Designing a minibinder against a bacterial DUF1858 domain-containing protein

How do you grip a surface made largely of methionine? That is the problem posed by this mostly helical site on a bacterial DUF1858 domain-containing protein. Methionine is greasy and flexible, and it offers little directional hydrogen bonding to hold a partner in register. All structures and binding effects here are predicted by computer, not measured at the bench.

Target sequence: MAFTLDTTLGELLNDPQAKAVLEKQLPGIADNPMVAMVKGMSLNMILSMPQAAQLGITKEKVNAILAEVNKQVKR

Starting binder: SLTVREAKRIIAILERKMQPLADKMAEVVKKKNSYSGEELMRKIDALFYLGDPYANAWQKVVKELKKALAAGAKDD

The two are predicted to dock like this:
Amino acid sequence: MAFTLDTTLGELLNDPQAKAVLEKQLPGIADNPMVAMVKGMSLNMILSMPQAAQLGITKEKVNAILAEVNKQVKR
Amino acid sequence: SLTVREAKRIIAILERKMQPLADKMAEVVKKKNSYSGEELMRKIDALFYLGDPYANAWQKVVKELKKALAAGAKDD
Repeated sequence: MAFTLDTTLGELLNDPQAKAVLEKQLPGIADNPMVAMVKGMSLNMILSMPQAAQLGITKEKVNAILAEVNKQVKR
Repeated sequence: SLTVREAKRIIAILERKMQPLADKMAEVVKKKNSYSGEELMRKIDALFYLGDPYANAWQKVVKELKKALAAGAKDD
């Protein structure tokens, strides 16, 4: 597996396949300047923040993103 | 209405204003064990507070840019 909850948001954005999945689940996320504020945080850390809901980042979406991205990388 | 060129300039300015806040946030996260839990949360909250007006303005201008491009406007 290439991506986990310890993966940073910036690492997902730097991978073209992961970025496409991220844009599907969180439309406009790559263009949101608040993302720059949290790029260095792991997905786990972002989910623990009270501000995560304001970014539209939920545990359900993060799990769906990781499942889809890791499926694509497996092949 | 806002032209494509004006929107792009405003976006670049807003991104430049956000960059020091993003750099500071990355520093705070790297040094998180140097802070008490209360101090860490205050620093994170303060940085989000400072960035929020720029992020809100940026989103509005990006929406206007996307509308202009969809309507066939060009940056000539």

The 76-residue binder meets the site with two helices. Each round makes one or more replacements in the best design so far, which I call the incumbent. Replaced positions always belong to the binder, and target residues are labelled as such.

1. This round combines V to G at position 29, A to N at position 55 and W to F at position 58. On the first helix, V29 touches target M41 and M45; on the second, A55 meets target M34 and W58 covers target D31, N32 and P33. The variant's affinity is estimated to be lower than the incumbent's. No reliable bound structure emerges. Lost nonpolar surface is a plausible cause, but the three effects cannot be separated.

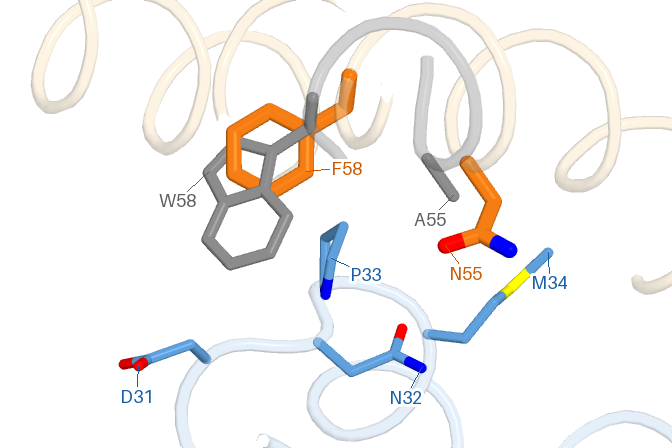
W to F at position 58 and A to N at position 55, overlaid on the earlier pose near target D31, N32, P33 and M34, with old side chains gray, new ones orange and target residues blue. Each close-up shows one of several predicted models, with close polar atoms joined by dashes; the discussion ignores those that don't recur across predictions.

2. The replacement is F to D at position 48, where the second helix sets a ring among target M34, V38, M49 and Q51. In the model, this seems unfavorable to binding. The variant's placement is uncertain, but burying a carboxylate among mostly nonpolar groups would probably strip its water with little compensation.

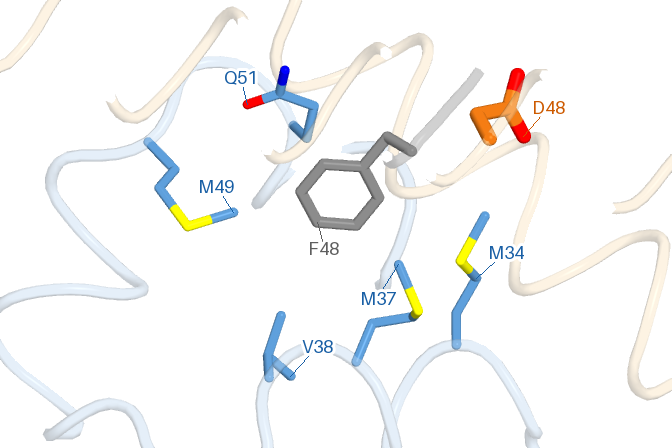
F to D at position 48, overlaid on the earlier pose among target M34, M37, V38, M49 and Q51.

3. Next come K to E at position 32, A to L at position 55 and W to H at position 58. K32 lies against target M45, A55 against target M34, and W58 against target D31 through P33. Given these replacements, predicted binding drops. Without a trustworthy structure, the charge reversal, the added bulk and the smaller ring all remain suspects.

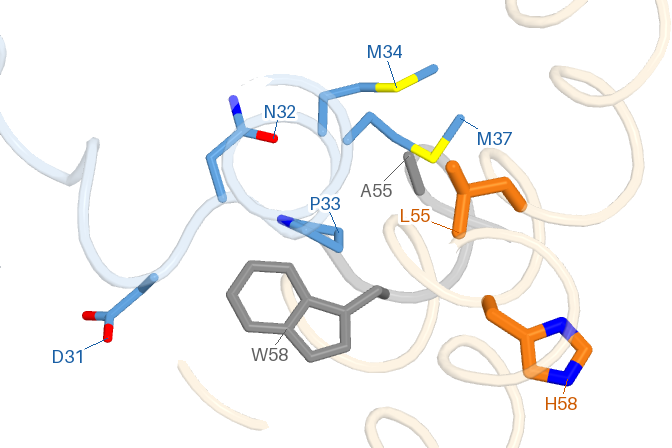
A to L at position 55 and W to H at position 58, overlaid on the earlier pose near target D31, N32, P33, M34 and M37.

4. This round pairs A to F at position 22 with F to Y at position 48. A22, on the first helix, touches target A36 and M37, while F48 sits among target M34, V38, M49 and Q51. Per the model, the pair probably lowers affinity. The new contacts are unresolved. A ring may crowd the alanine's space, or the tyrosine hydroxyl may lack a partner.

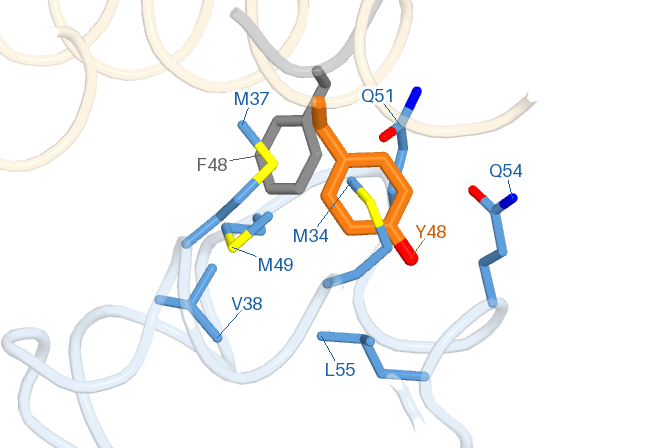
F to Y at position 48, with target M34, M37, V38, M49, Q51, Q54 and L55.

5. The replacements are A to K at position 22, facing target A36 and M37, and Q to T at position 59, which only grazes target N32. If both are applied, binding is expected to go down. There is no dependable pose. Lysine may be too long and polar for its spot, though threonine could also weaken the second helix.

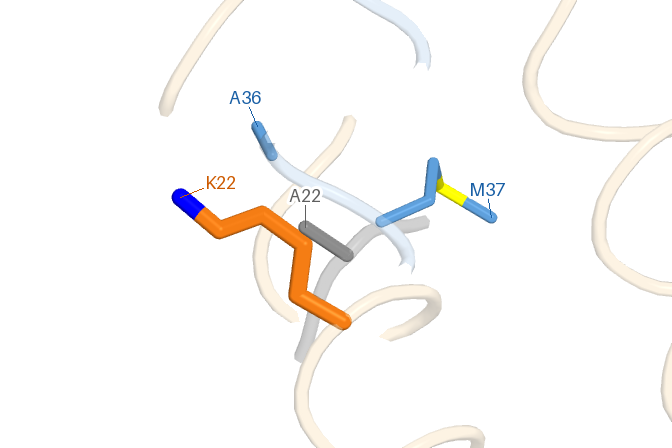
A to K at position 22, beside target A36 and M37.

6. Here V to L at position 29 accompanies D to P at position 45. V29 contacts target M41 and M45, and D45 hydrogen-bonds to target Q51. Affinity is estimated to fall below the incumbent's. The complex is not confidently placed. Proline removes the hydrogen-bonding side chain and tends to disrupt helices, making it a likely but unproven cause.

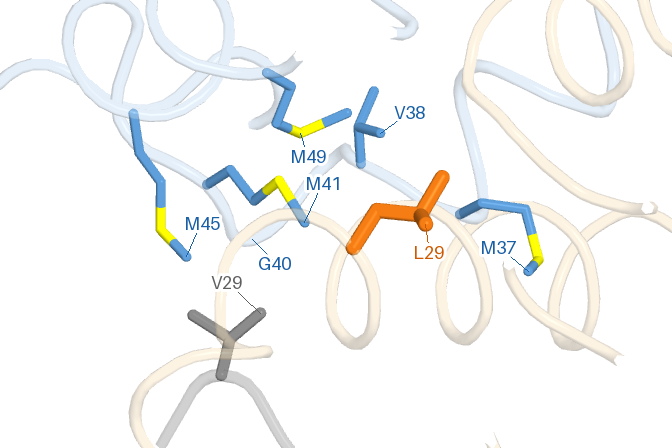
V to L at position 29, overlaid on the earlier pose near target M37, V38, G40, M41, M45 and M49.

7. The replacement is K to L at position 66, where the lysine on the second helix forms a salt bridge with target D31. By prediction, it seems unfavorable to binding. No clear pose results, but leucine cannot pair with a carboxylate, which may explain the loss.

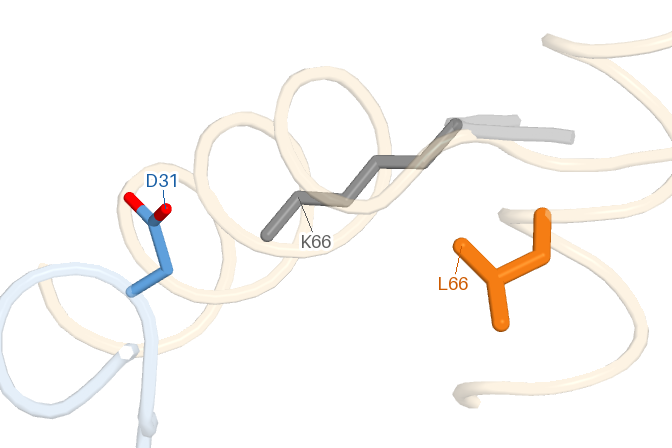
K to L at position 66, overlaid on the earlier pose beside target D31.

8. This round joins F to W at position 48 with A to N at position 55. F48 contacts target M34, V38, M49 and Q51, and A55 touches target M34. Given the pair, predicted binding rises, and both enter the incumbent. W48 keeps those neighbors, reaches target L55 and hydrogen-bonds to target Q54, while N55 still meets target M34. Binder L21 loses target M37, and binder M41 loses target P50. The larger indole plausibly fills the patch better, although neither replacement is tested alone.

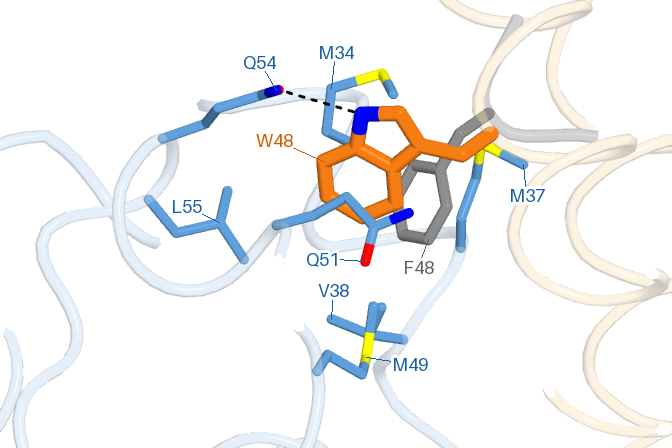
F to W at position 48, with target M34, M37, V38, M49, Q51, Q54 and L55.

9. Next is G to F at position 51, a second-helix glycine that hardly reaches target M34. Per the model, this probably boosts affinity, and F51 is carried forward. Its ring rests on target P33, M34 and M37. Elsewhere, V29 trades target M45 for G40, M18 loses target M37, and W48 gains target M37 but gives up its hydrogen bond to target Q54. The ring likely fills vacant nonpolar space, and replacing glycine may also steady the helix.

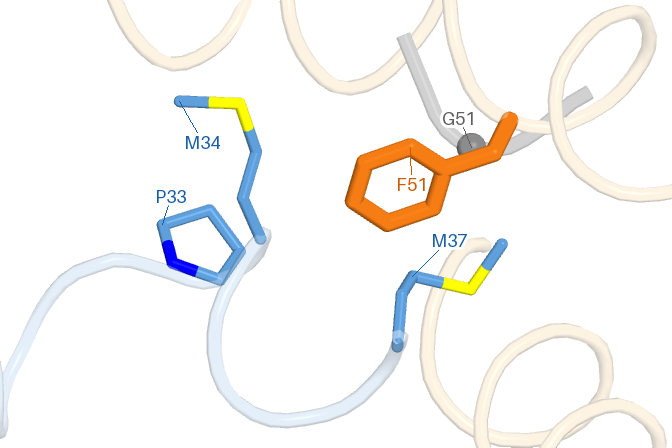
G to F at position 51, with target P33, M34 and M37.

10. This round makes P to A at position 20, V to I at position 29 and K to R at position 43. Only V29 has steady contacts, with target G40 and M41. If all three are applied, binding is expected to go up, so they join the incumbent. I29 touches just target M41, A20 and R43 make no lasting contact, and N55 eases away from target M34. These contacts do not explain the gain. Removing a proline from the first helix might, but that is not isolated.

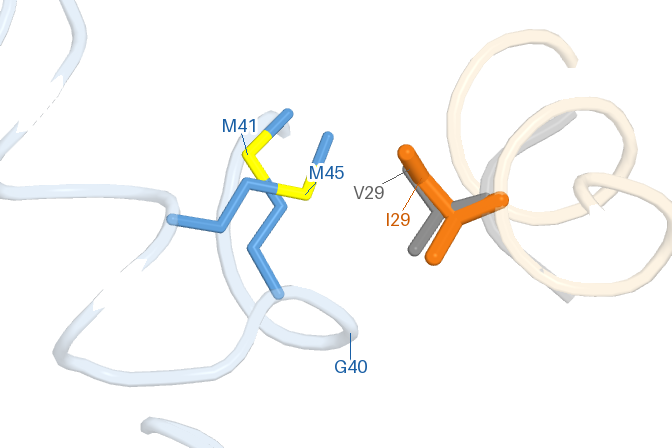
V to I at position 29, with target G40, M41 and M45.

11. Now A to M at position 22 comes with F to D at position 51. A22 meets target A36 and M37, and F51 covers target P33, M34 and M37. The variant's affinity is estimated to be far lower than the incumbent's. No credible pose remains. A charge in place of the ring probably spoils nonpolar packing, and methionine may add crowding.

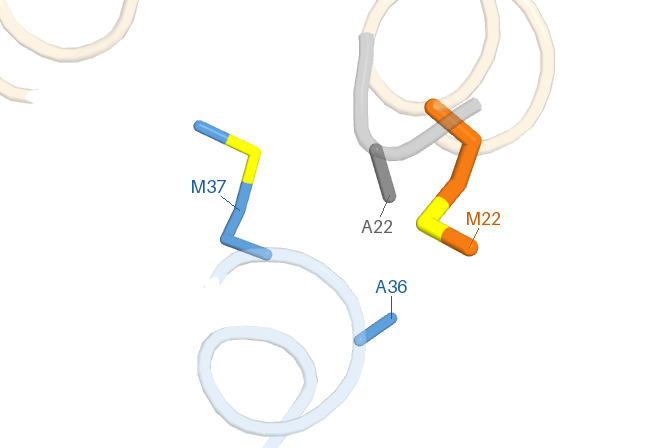
A to M at position 22, overlaid on the earlier pose beside target A36 and M37.

12. The replacement is W to I at position 58, whose indole now lies on target P33. In the model, this seems strongly unfavorable to binding. The new contacts are uncertain. Aromatic faces stack well on proline rings, so hydrophobicity alone is probably not enough here.

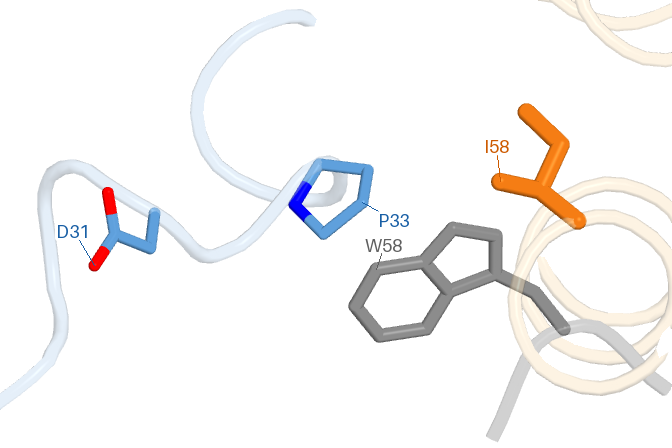
W to I at position 58, with target D31 and P33.

13. This round tries A to V at position 22, opposite target A36 and M37. Given valine, predicted binding drops. V22 keeps both neighbors, D45 hydrogen-bonds to target Q51, and W48 leaves target M37 while touching and hydrogen-bonding to target Q54. The branched side chain may nudge the interface out of register or suit the helix less well. The added hydrogen bonds apparently do not compensate.

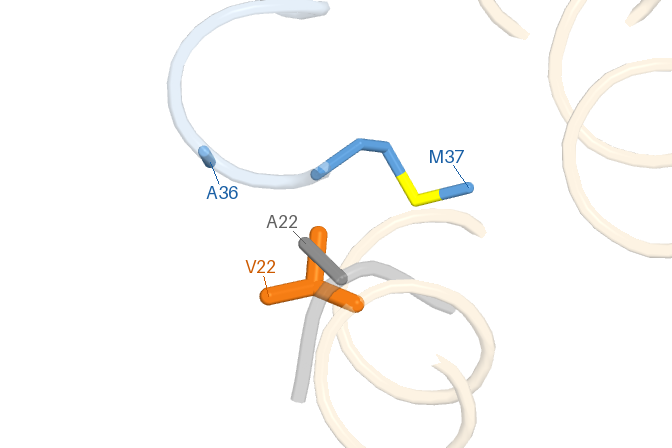
A to V at position 22, beside target A36 and M37.

14. Next is W to N at position 58, replacing the ring that covers target P33. Per the model, this probably lowers affinity sharply. The binder has no well-defined placement. As with isoleucine, losing the broad aromatic face is the simplest inference.

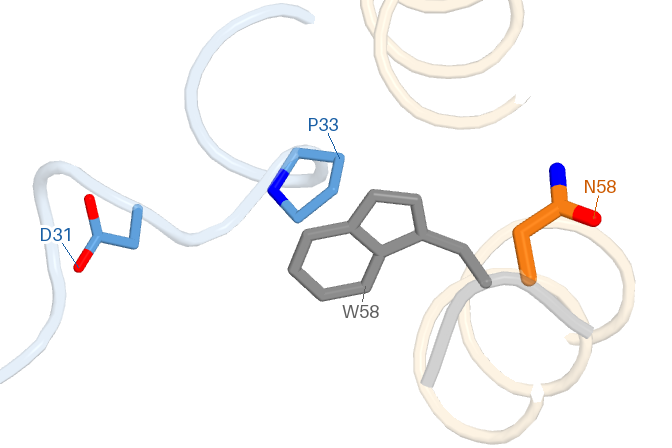
W to N at position 58, overlaid on the earlier pose near target D31 and P33.

15. The replacement is I to L at position 29, which contacts target M41. If it is applied, binding is expected to stay about flat, and the incumbent keeps I29. Leucine touches target G40 as well as M41. The two isomers probably supply similar nonpolar cover.

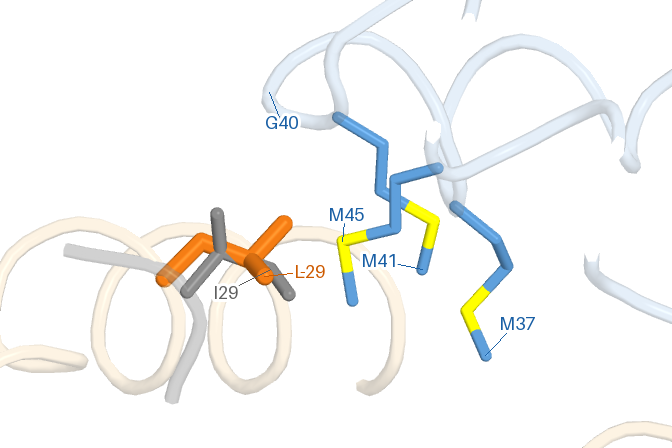
I to L at position 29, with target M37, G40, M41 and M45.

16. This round combines Q to W at position 19, L to W at position 47 and W to L at position 48. Q19 and L47 merely brush target A36 and M37, respectively, whereas W48 contacts target M34, M37, V38, M49 and Q51. Affinity is estimated to be far below the incumbent's. No reliable structure is available. Leucine probably underfills the indole's space, though the added tryptophans could also interfere.

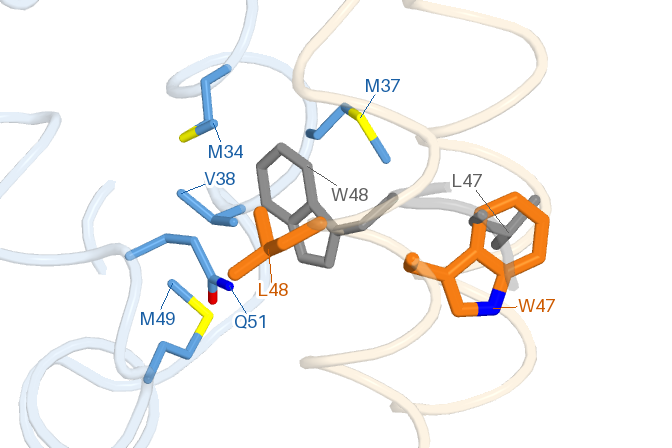
W to L at position 48 and L to W at position 47, with target M34, M37, V38, M49 and Q51.

17. The replacement is N to S at position 55, where asparagine only skims target P33 and M34. By prediction, it seems strongly unfavorable to binding. S55 settles against target P33, D45 hydrogen-bonds to target Q51, and W48 exchanges target M37 for packing and a hydrogen bond with target Q54. The resemblance to round 13 suggests a less favorable seating, but the contacts do not explain so large a loss.

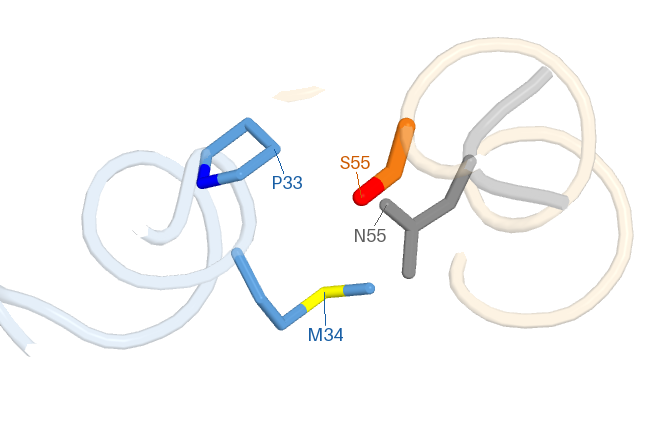
N to S at position 55, with target P33 and M34.

The best design overall is the incumbent from round 10, predicted to bind far better than the start. It carries A20, I29, R43, W48, F51 and N55, and its interface is modelled with confidence.

Final binder: SLTVREAKRIIAILERKMQALADKMAEVIKKKNSYSGEELMRRIDALWYLFDPYNNAWQKVVKELKKALAAGAKDD

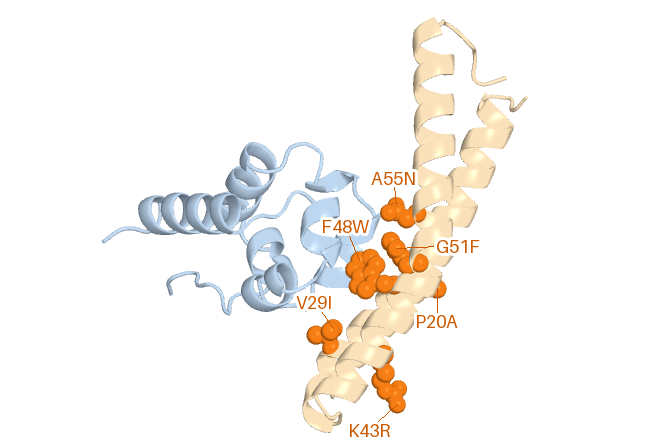
The whole final complex, with the target pale blue, the binder pale orange and side chains that differ from the start as orange spheres.

So what does this target want? The predictions favor a row of aromatic side chains on the binder's second helix: W48 among target M34, M37, V38, M49 and Q51, F51 over target P33, M34 and M37, and W58 on target P33. Nonpolar side chains complete the surface, with M18 on target P33, A22 on target A36 and M37, M25 on target M37 and M41, and I29 and I44 on target M41.

They also favor keeping position 22 as small as alanine and position 55 as asparagine, despite its light contact. Position 29 accepts isoleucine or leucine. Lysine is preferred to leucine at position 66 in the starting design, although its salt bridge is not among the final contacts.

The predictions argue against giving up the ring at position 58 or putting aspartate at position 48. Less directly, because other replacements come along, they discourage aspartate at position 51 and proline within the helices. Above all, they favor close aromatic packing over the target's methionines and proline, even at the cost of a peripheral hydrogen bond.